# Reading an antibody interface with a DUF1488 domain-containing protein

The starting design was an antibody Fv, a heavy-chain variable domain paired with a light-chain one, and it had no reliably predicted position on its target, a DUF1488 domain-containing protein from an Alphaproteobacteria bacterium.

Target sequence: MPLTGTGGIGLPNDRRRAIGFWMTNKTRPIEPVRVFVTYEALWQLDPTHPQDVPAAIGIFDANRTKIEAAASKKFDAEGHDEGTYDGRSILIVRSQDIP

Starting design: VH: EVQLVESGGGLVQPGGSLRLSCAASGFTISSYWIHWVRQAPGKGLEWVARIDPGEGDIRYADSVKGRFTISADTSKNTAYLQMNSLRAEDTAVYYCARGIDDFRDLGNFFGYWGQGTLVTVSS VL: DIQMTQSPSSLSASVGDRVTITCRASQDIRINKKNVLAWYQQKPGKAPKLLIYWADTLQSGVPSRFSGSGSGTDFTLTISSLQPEDFATYYCQQGYYGPLTFGQGTKVEIK

Co-folded model of the target and the binder:
Amino acid sequence: MPLTGTGGIGLPNDRRRAIGFWMTNKTRPIEPVRVFVTYEALWQLDPTHPQDVPAAIGIFDANRTKIEAAASKKFDAEGHDEGTYDGRSILIVRSQDIP
Amino acid sequence: EVQLVESGGGLVQPGGSLRLSCAASGFTISSYWIHWVRQAPGKGLEWVARIDPGEGDIRYADSVKGRFTISADTSKNTAYLQMNSLRAEDTAVYYCARGIDDFRDLGNFFGYWGQGTLVTVSS
Amino acid sequence: DIQMTQSPSSLSASVGDRVTITCRASQDIRINKKNVLAWYQQKPGKAPKLLIYWADTLQSGVPSRFSGSGSGTDFTLTISSLQPEDFATYYCQQGYYGPLTFGQGTKVEIK
Repeated sequence: MPLTGTGGIGLPNDRRRAIGFWMTNKTRPIEPVRVFVTYEALWQLDPTHPQDVPAAIGIFDANRTKIEAAASKKFDAEGHDEGTYDGRSILIVRSQDIP
Repeated sequence: EVQLVESGGGLVQPGGSLRLSCAASGFTISSYWIHWVRQAPGKGLEWVARIDPGEGDIRYADSVKGRFTISADTSKNTAYLQMNSLRAEDTAVYYCARGIDDFRDLGNFFGYWGQGTLVTVSS
Repeated sequence: DIQMTQSPSSLSASVGDRVTITCRASQDIRINKKNVLAWYQQKPGKAPKLLIYWADTLQSGVPSRFSGSGSGTDFTLTISSLQPEDFATYYCQQGYYGPLTFGQGTKVEIK
């Protein structure tokens, strides 16, 4: 099942070196998945910015639709990654996952 | 009902150590960001540290980094602040605080606060 | 660190007055076009109380005479008709990234 965006805030997570945000599948019941798009993936999307976390936040905001589409495609093809966040499934989006 | 109760404050000499506790009830701390915020007598609020107990993601203010350690014991539903190498400027009331209802989106907005515990660092 | 500067540091006002407090961030504090800014009220001897989050969203249970506005770096807390229970110190706080920081506070005294 493809993931859809929730419009929720994307928060930096320095332990994971990623911006985390929620997406949901369209199942019944609706199940959230915590998506982590890596800082490295974000910096590669716009290499004209410094490689710091404020830049990653701005790049995420500017490219959110593209990142969500990549996450949905990855989830549909591969399912969730191992591990949990707040008891929920996770999905890690790396630079190779974003066309 | 959501409650946070701080304990462990007291009088300590410079260079000493104290461990503060933040006992939580009415919610499970592993699902929320827990913060420490302090206020020196007659002064403003200063954020000190945050932990996401479920993720182990931790952040510190520069003023305490290397001297303070935030931790959590989810089995006791309690967060801690280990304060080492204490200085006079660490004298403050220490509050623990939690985000509103959705720690993921609203975790940096302090909707719930404890009553505070006083730490006095004096020779 | 993001510096948060409040103005004024203190003010005196009468019951019924409109009160305005400003807060300026040293940089833009938006994430996903949302202003990560809160306002708190603190009375002597008590913990702070959240009034407003996301710059303009009123916390449950807070009287409607409180409102917030602004975006990016410049923010305002307004009390439309000051009441006796509103004398307190007010703080803004950013939650953007890195260390969270508060403004220095604005003390509101009722004359």

All structures and outcomes here were computed, with no assay behind them. Residues are numbered sequentially along each chain, not by an antibody numbering scheme. Each variant was made from, and compared with, the best design up to that point, called the parent sequence.

## CDR-H3 and the other binding loops

The variant combining heavy-chain Arg59Phe in CDR-H2, heavy-chain Arg104Lys in CDR-H3 and light-chain Ile31Val in CDR-L1 was predicted to grip the target less tightly. It traded one positive charge for an aromatic ring and shortened two other side chains. Neither it nor the parent sequence had a dependable pose, so contacts could not explain the decline, and no single replacement could be blamed.

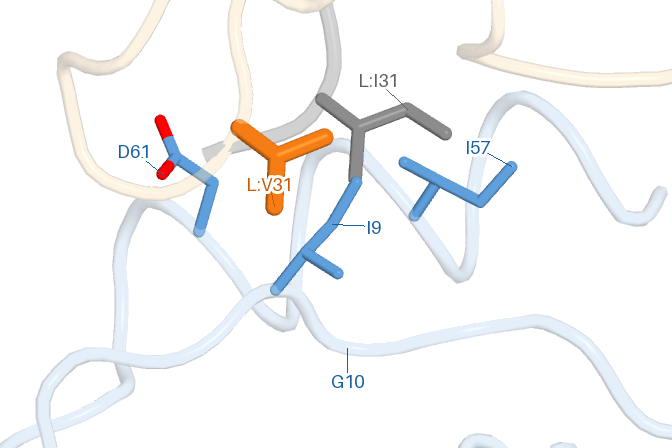
Light-chain Ile31Val near target Ile9, Gly10, Ile57 and Asp61, with the old side chain gray, the new one orange and target residues blue. These views use one predicted model apiece and draw its polar contacts as dashes; the discussion ignores those that don't recur across predictions.

Predicted binding with heavy-chain Arg104Phe alone worsened. A flexible, charged side chain became a rigid, nonpolar ring, but the binder's placement remained too uncertain to say what was lost.

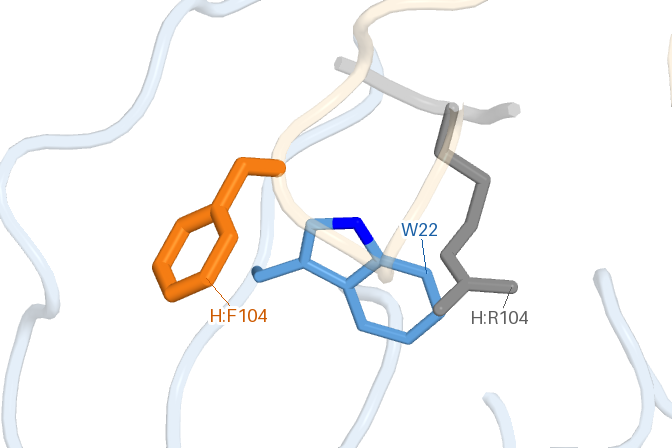
Heavy-chain Arg104Phe near target Trp22, with the two binders superposed.

Heavy-chain Phe103Leu, one position earlier in CDR-H3, appeared to improve predicted binding. The binder now settled into a defined pose, with Leu103 packed against Trp22, on a strand of the target, and joined to it by a backbone hydrogen bond. Leucine is hydrophobic like phenylalanine but smaller and more flexible, which may have let the loop approach the indole ring closely. This variant became the parent sequence.

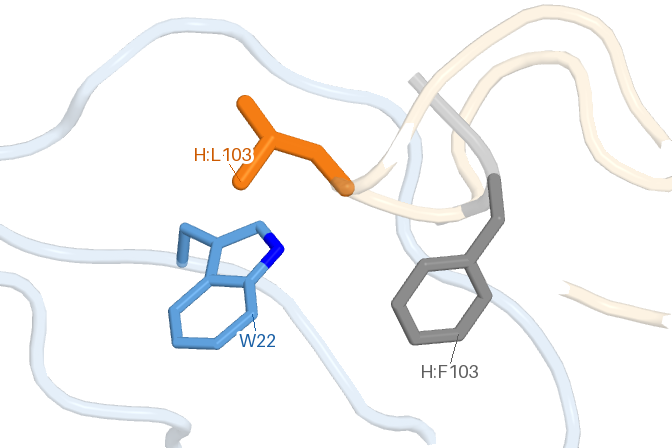
Heavy-chain Phe103Leu beside target Trp22, with the two binders superposed.

## The heavy-chain loops and the target's charged surface

According to the prediction, the heavy-chain Glu55Lys variant bound the target far worse than the parent sequence. In CDR-H2, Glu55 had formed a salt bridge with target Arg16, packed against that residue and target Tyr85, and made a backbone hydrogen bond to target Arg15. With lysine, no reliable pose remained. A positive charge facing two arginines probably turned attraction into repulsion.

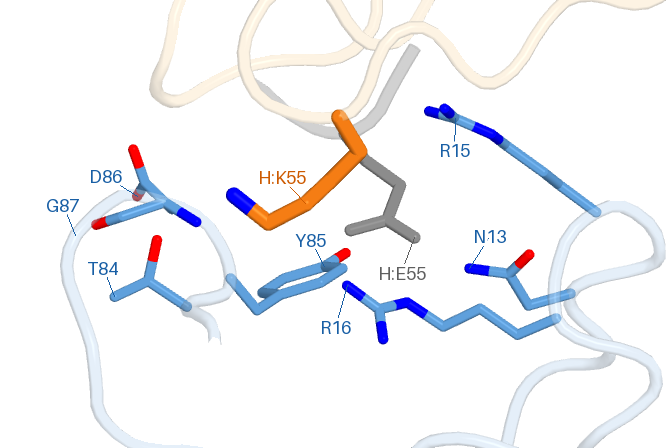
Heavy-chain Glu55Lys, overlaid on the earlier pose, near target Asn13, Arg15, Arg16 and Tyr85.

Heavy-chain Asp105Lys, in CDR-H3, appeared highly detrimental to predicted binding. Asp105 had only packed against target Ile9, yet the variant could no longer be placed with confidence. That contact hardly explained so large an effect, though the reversed charge or longer side chain may have disturbed the loop.

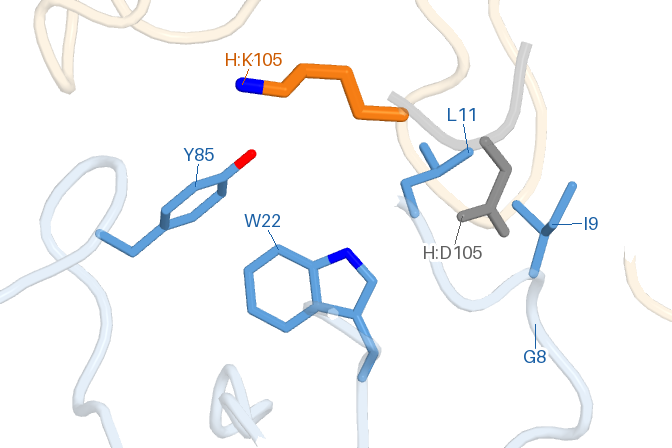
Heavy-chain Asp105Lys, overlaid on the earlier pose, near target Gly8, Ile9, Leu11 and Trp22.

Following heavy-chain Glu55Pro, the modelled complex was much less stable, and its pose became uncertain. Proline cannot reproduce glutamate's salt bridge to target Arg16. It also restricts the backbone and lacks an amide hydrogen, so both the charge and the shape of CDR-H2 may have suffered.

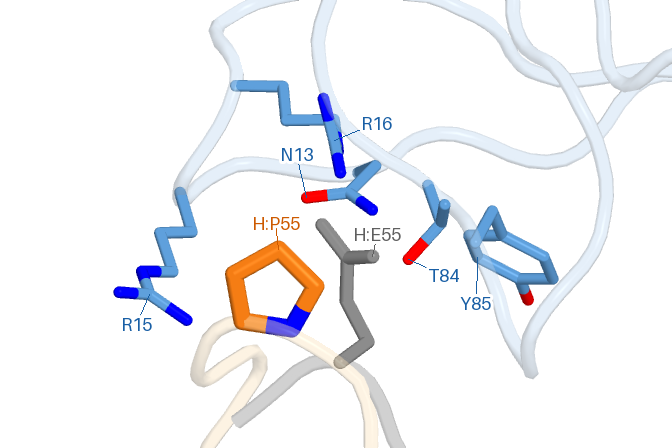
Heavy-chain Glu55Pro, overlaid on the earlier pose, near target Asn13, Arg15, Arg16 and Tyr85.

The form carrying heavy-chain Gly54Phe, heavy-chain Arg104Tyr and light-chain Asn32Asp was predicted to grip the target far less tightly. In the parent sequence, Gly54 had made no consistent contact, while Arg104 had packed against target Tyr85 and Asp86 and formed a salt bridge with the latter. Asn32, in CDR-L1, had rested on target Ile9 and Phe60 and hydrogen-bonded to the backbone of target Gly10. The variant had no dependable pose. The missing salt bridge, new bulk in CDR-H2 and an added negative charge were all possible causes.

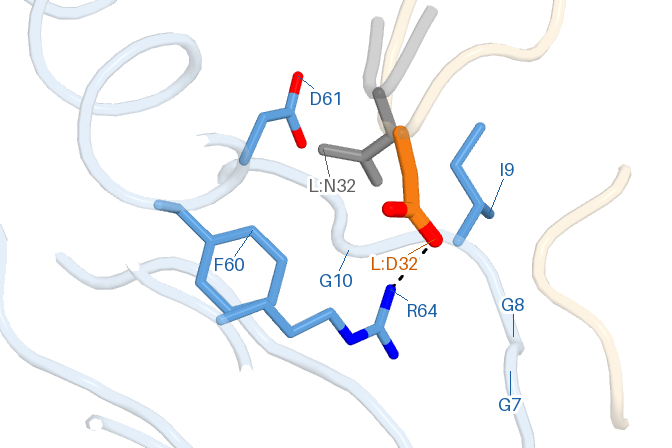
Light-chain Asn32Asp near target Ile9, Gly10, Phe60, Asp61 and Arg64.

Computed binding with heavy-chain Ser31Tyr, in CDR-H1, worsened. Serine had only grazed target Asp86, whereas tyrosine packed against it. Heavy-chain Leu103 gained contact with target Pro32, and heavy-chain Asp105 reached target Leu11 and Arg34. However, heavy-chain Asp52 and Arg59 lost their hydrogen bonds to target Tyr85 and the Pro12 backbone, respectively, and heavy-chain Arg104 stopped packing on target Asp86. The ring seemed to shift the interface at a net cost.

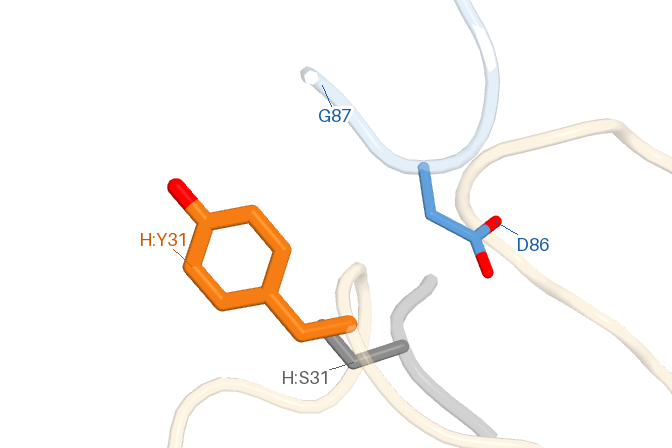
Heavy-chain Ser31Tyr beside target Asp86 and Gly87.

Heavy-chain Leu103Ile appeared to impair predicted binding severely. The pose that had held leucine against target Trp22 was no longer supported. The two amino acids are isomers, but isoleucine branches right next to the backbone, where it could hinder both the packing and the backbone hydrogen bond. Shape, beyond greasiness, seemed to matter here.

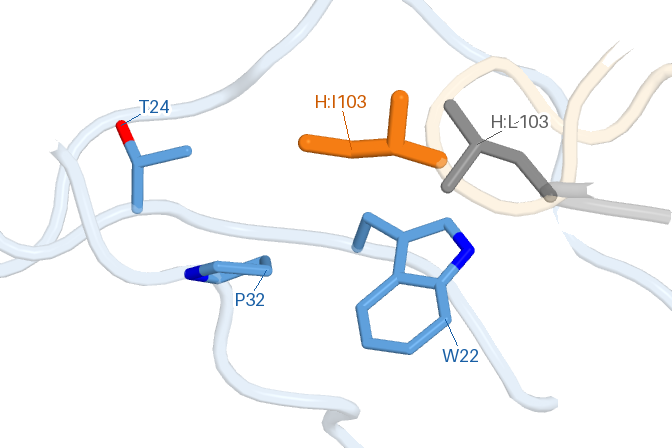
Heavy-chain Leu103Ile near target Trp22, Thr24 and Pro32.

## CDR-L1 and the loops facing target Tyr85 and Asp86

According to the prediction, the light-chain Val36Met variant bound the target better than the parent sequence. Neither side chain at this CDR-L1 position touched the target consistently. Nearby light-chain Lys34 began to pack on target Ile9, while heavy-chain Arg59 lost its hydrogen bond to the target Pro12 backbone. The benefit was probably indirect, perhaps through repositioning of CDR-L1. Methionine was carried forward.

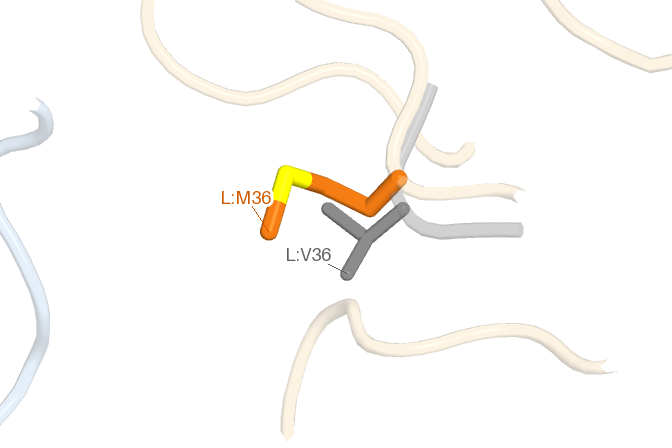
Light-chain Val36Met, with no target residue close enough to be drawn.

Heavy-chain Ser31Thr appeared detrimental to modelled binding. In the updated parent sequence, serine hydrogen-bonded to target Asp86, but threonine hardly reached it. Heavy-chain Asp52 lost its hydrogen bond to target Tyr85, and heavy-chain Glu55 lost both a hydrogen bond to target Asn13 and its packing on target Arg16. As with tyrosine, extra bulk here may have unsettled the neighbouring CDR-H2, at least in this background.

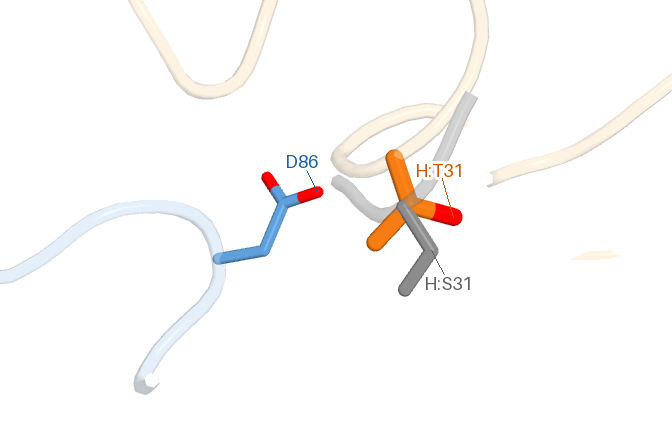
Heavy-chain Ser31Thr beside target Asp86.

Following heavy-chain Asp57Arg, heavy-chain Leu103Asn and light-chain Tyr96Glu together, the predicted complex was much less stable, with no trustworthy pose. Asp57, in CDR-H2, had lightly brushed target Asn13, Asp14 and Arg15. Leu103 had lain against target Trp22, and Tyr96, in CDR-L3, against target Ile57. The variant put a positive charge near an arginine and made two packing residues more polar, but these effects could not be separated.

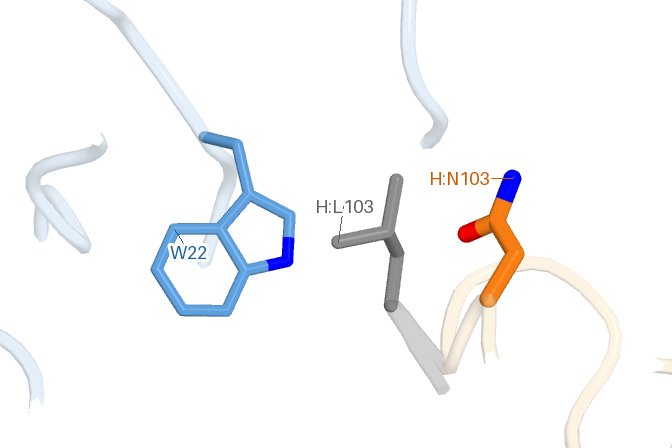
Heavy-chain Leu103Asn, overlaid on the earlier pose, beside target Trp22.

The heavy-chain Asp102Tyr form was predicted to grip the target far less tightly. This CDR-H3 aspartate had scarcely touched target Asp86, whereas tyrosine hydrogen-bonded to it and packed against both it and target Trp22. Heavy-chain Asp105 also gained packing on target Leu11 and a salt bridge to target Arg34.

The costs lay among the neighbours. Heavy-chain Leu103 lost its backbone hydrogen bond to target Trp22. At target Asp86, heavy-chain Ser31 lost its hydrogen bond, heavy-chain Arg104 lost its packing, and the like charge of heavy-chain Asp52 came close. The ring apparently made its own contacts by displacing more useful ones.

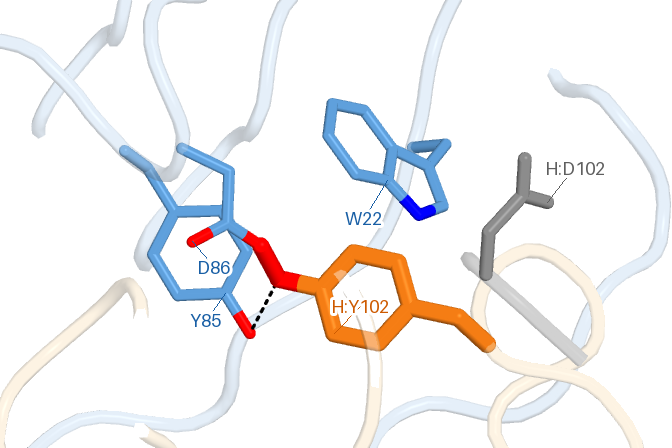
Heavy-chain Asp102Tyr near target Trp22, Tyr85 and Asp86.

Predicted binding with heavy-chain Glu55Leu worsened sharply, and the pose became unreliable. In this parent sequence, glutamate formed salt bridges with both target Arg15 and Arg16, hydrogen-bonded to target Asn13, and packed on target Arg16 and Tyr85. Leucine could offer packing but none of the side-chain polar bonds. Together with the lysine and proline variants, this suggested a need for negative charge.

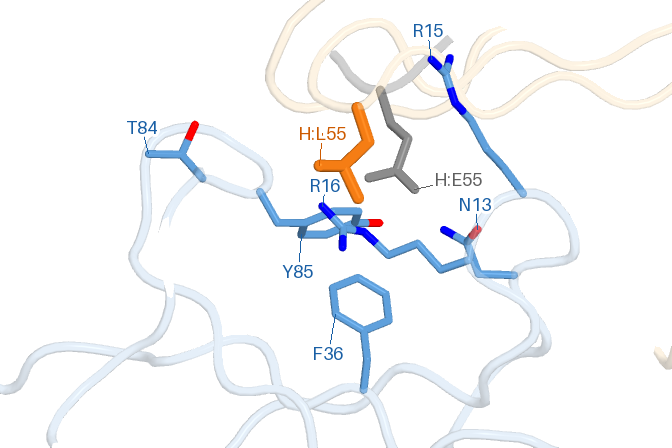
Heavy-chain Glu55Leu near target Asn13, Arg15, Arg16 and Tyr85.

## The light chain against the target's helical face

Light-chain Asn32Asp, now on its own, appeared to have essentially no effect on predicted binding. Asparagine had packed on target Ile9 and Phe60 and hydrogen-bonded to target Asp61, Arg64 and the Gly10 backbone. Aspartate instead made a salt bridge with target Arg64 and a backbone hydrogen bond to target Asp61, while sitting near the latter's like charge. Gains and losses seemed to cancel, and asparagine stayed. The result suggested that the heavy-chain replacements mattered more in the earlier combination containing Asn32Asp, although the parent sequence had since changed.

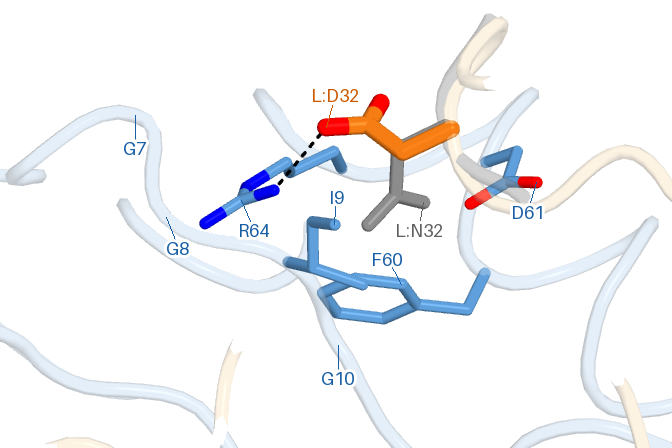
Light-chain Asn32Asp near target Ile9, Gly10, Phe60, Asp61 and Arg64.

According to the prediction, the light-chain Ile31Ala variant bound far worse than the parent sequence. Isoleucine had bridged two hydrophobic target residues, Ile9 in a loop and Ile57 in a helix. Alanine's methyl group was probably too small to span them, and the variant lacked a well-defined pose.

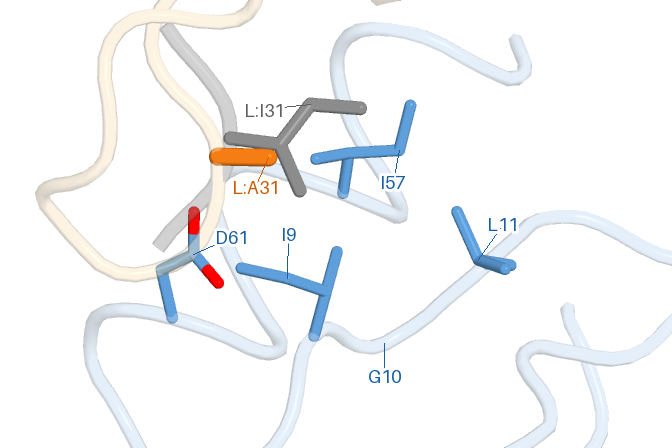
Light-chain Ile31Ala near target Ile9, Gly10, Leu11, Ile57 and Asp61.

## CDR-H1 and its neighbouring loops

Heavy-chain Trp33Phe appeared beneficial to computed binding. Both aromatic side chains at this CDR-H1 position packed on target Leu11, and with phenylalanine heavy-chain Asp57 also packed against target Arg15. The smaller ring may have preserved the hydrophobic contact while letting CDR-H2 sit closer. This variant became the parent sequence.

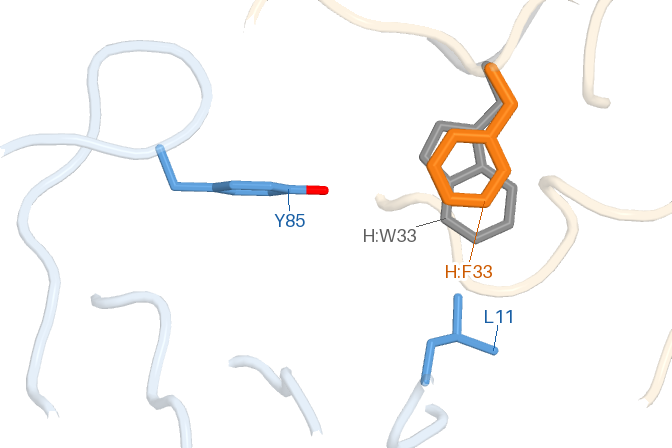
Heavy-chain Trp33Phe near target Leu11 and Tyr85.

Following heavy-chain Ser31Thr, Glu55Asp and Leu106Ser together, the modelled complex was more stable, and all three were kept. Thr31 packed on target Asp86 where serine had hydrogen-bonded. Asp55 no longer packed on target Arg16, but retained both salt bridges, the hydrogen bonds to target Asn13 and Arg15, and the packing on target Tyr85. Position 106, in CDR-H3, made no lasting contact before or after. Heavy-chain Asp57 gained a hydrogen bond to the target Asp14 backbone, while heavy-chain Asp52 approached the like charge of target Asp86.

No single replacement could take the credit. Ser31Thr had been unfavorable alone in an earlier parent sequence, so it either depended on context or was outweighed by its companions.

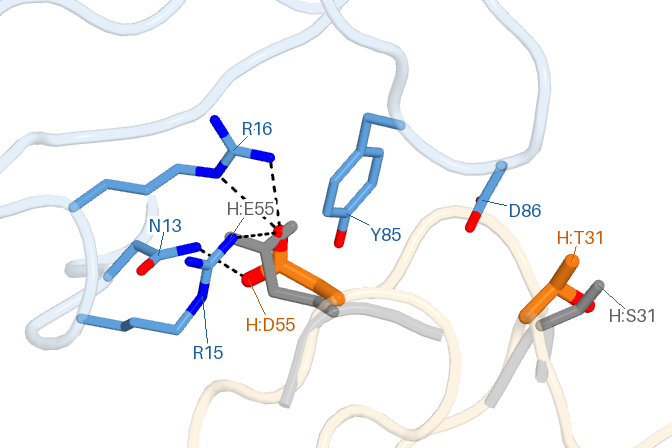
Heavy-chain Glu55Asp and Ser31Thr near target Asn13, Arg15, Arg16, Tyr85 and Asp86.

## What the target asks of a binder

That variant was the best overall, with a confidently modelled interface and far better predicted binding than the starting design. It carried heavy-chain Ser31Thr, Trp33Phe, Glu55Asp, Phe103Leu and Leu106Ser, along with light-chain Val36Met.

Final design: VH: EVQLVESGGGLVQPGGSLRLSCAASGFTISTYFIHWVRQAPGKGLEWVARIDPGDGDIRYADSVKGRFTISADTSKNTAYLQMNSLRAEDTAVYYCARGIDDLRDSGNFFGYWGQGTLVTVSS VL: DIQMTQSPSSLSASVGDRVTITCRASQDIRINKKNMLAWYQQKPGKAPKLLIYWADTLQSGVPSRFSGSGSGTDFTLTISSLQPEDFATYYCQQGYYGPLTFGQGTKVEIK

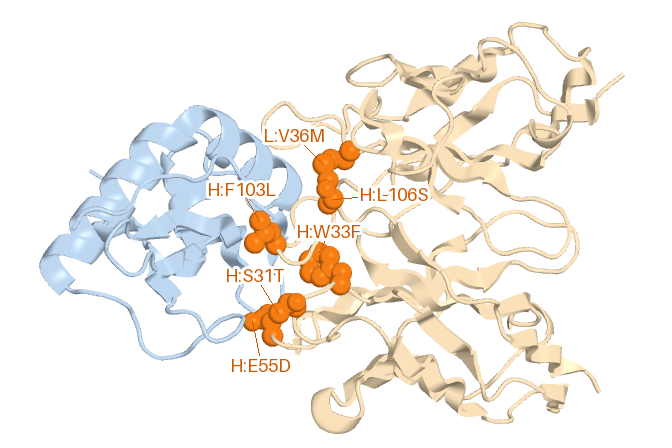
The whole final complex, with the target pale blue, the binder pale orange and side chains that differ from the start as orange spheres.

The predictions favored matched charges on the target's polar loops: an acidic side chain at heavy-chain 55, facing target Arg15 and Arg16, supported by heavy-chain Asp57. Heavy-chain Arg104 paired with target Asp86 and heavy-chain Arg59 with target Asp14, though neither was replaced alone once a pose was established.

They also favored closely fitted hydrophobic groups: leucine at heavy-chain 103 against target Trp22, phenylalanine at heavy-chain 33 against target Leu11, and isoleucine at light-chain 31 between target Ile9 and Ile57. Light-chain Tyr96 and Tyr97 added packing on target Ile57, and light-chain Met36 seemed to help indirectly. Light-chain 32 accepted either asparagine or aspartate.

The predictions disfavored losing the negative charge at heavy-chain 55, placing lysine at heavy-chain 105, using isoleucine or phenylalanine at heavy-chain 103, and trimming light-chain 31 to alanine. They likewise disfavored tyrosine at heavy-chain 31 or 102, where new contacts with target Asp86 came at the expense of the surrounding hydrogen bonds.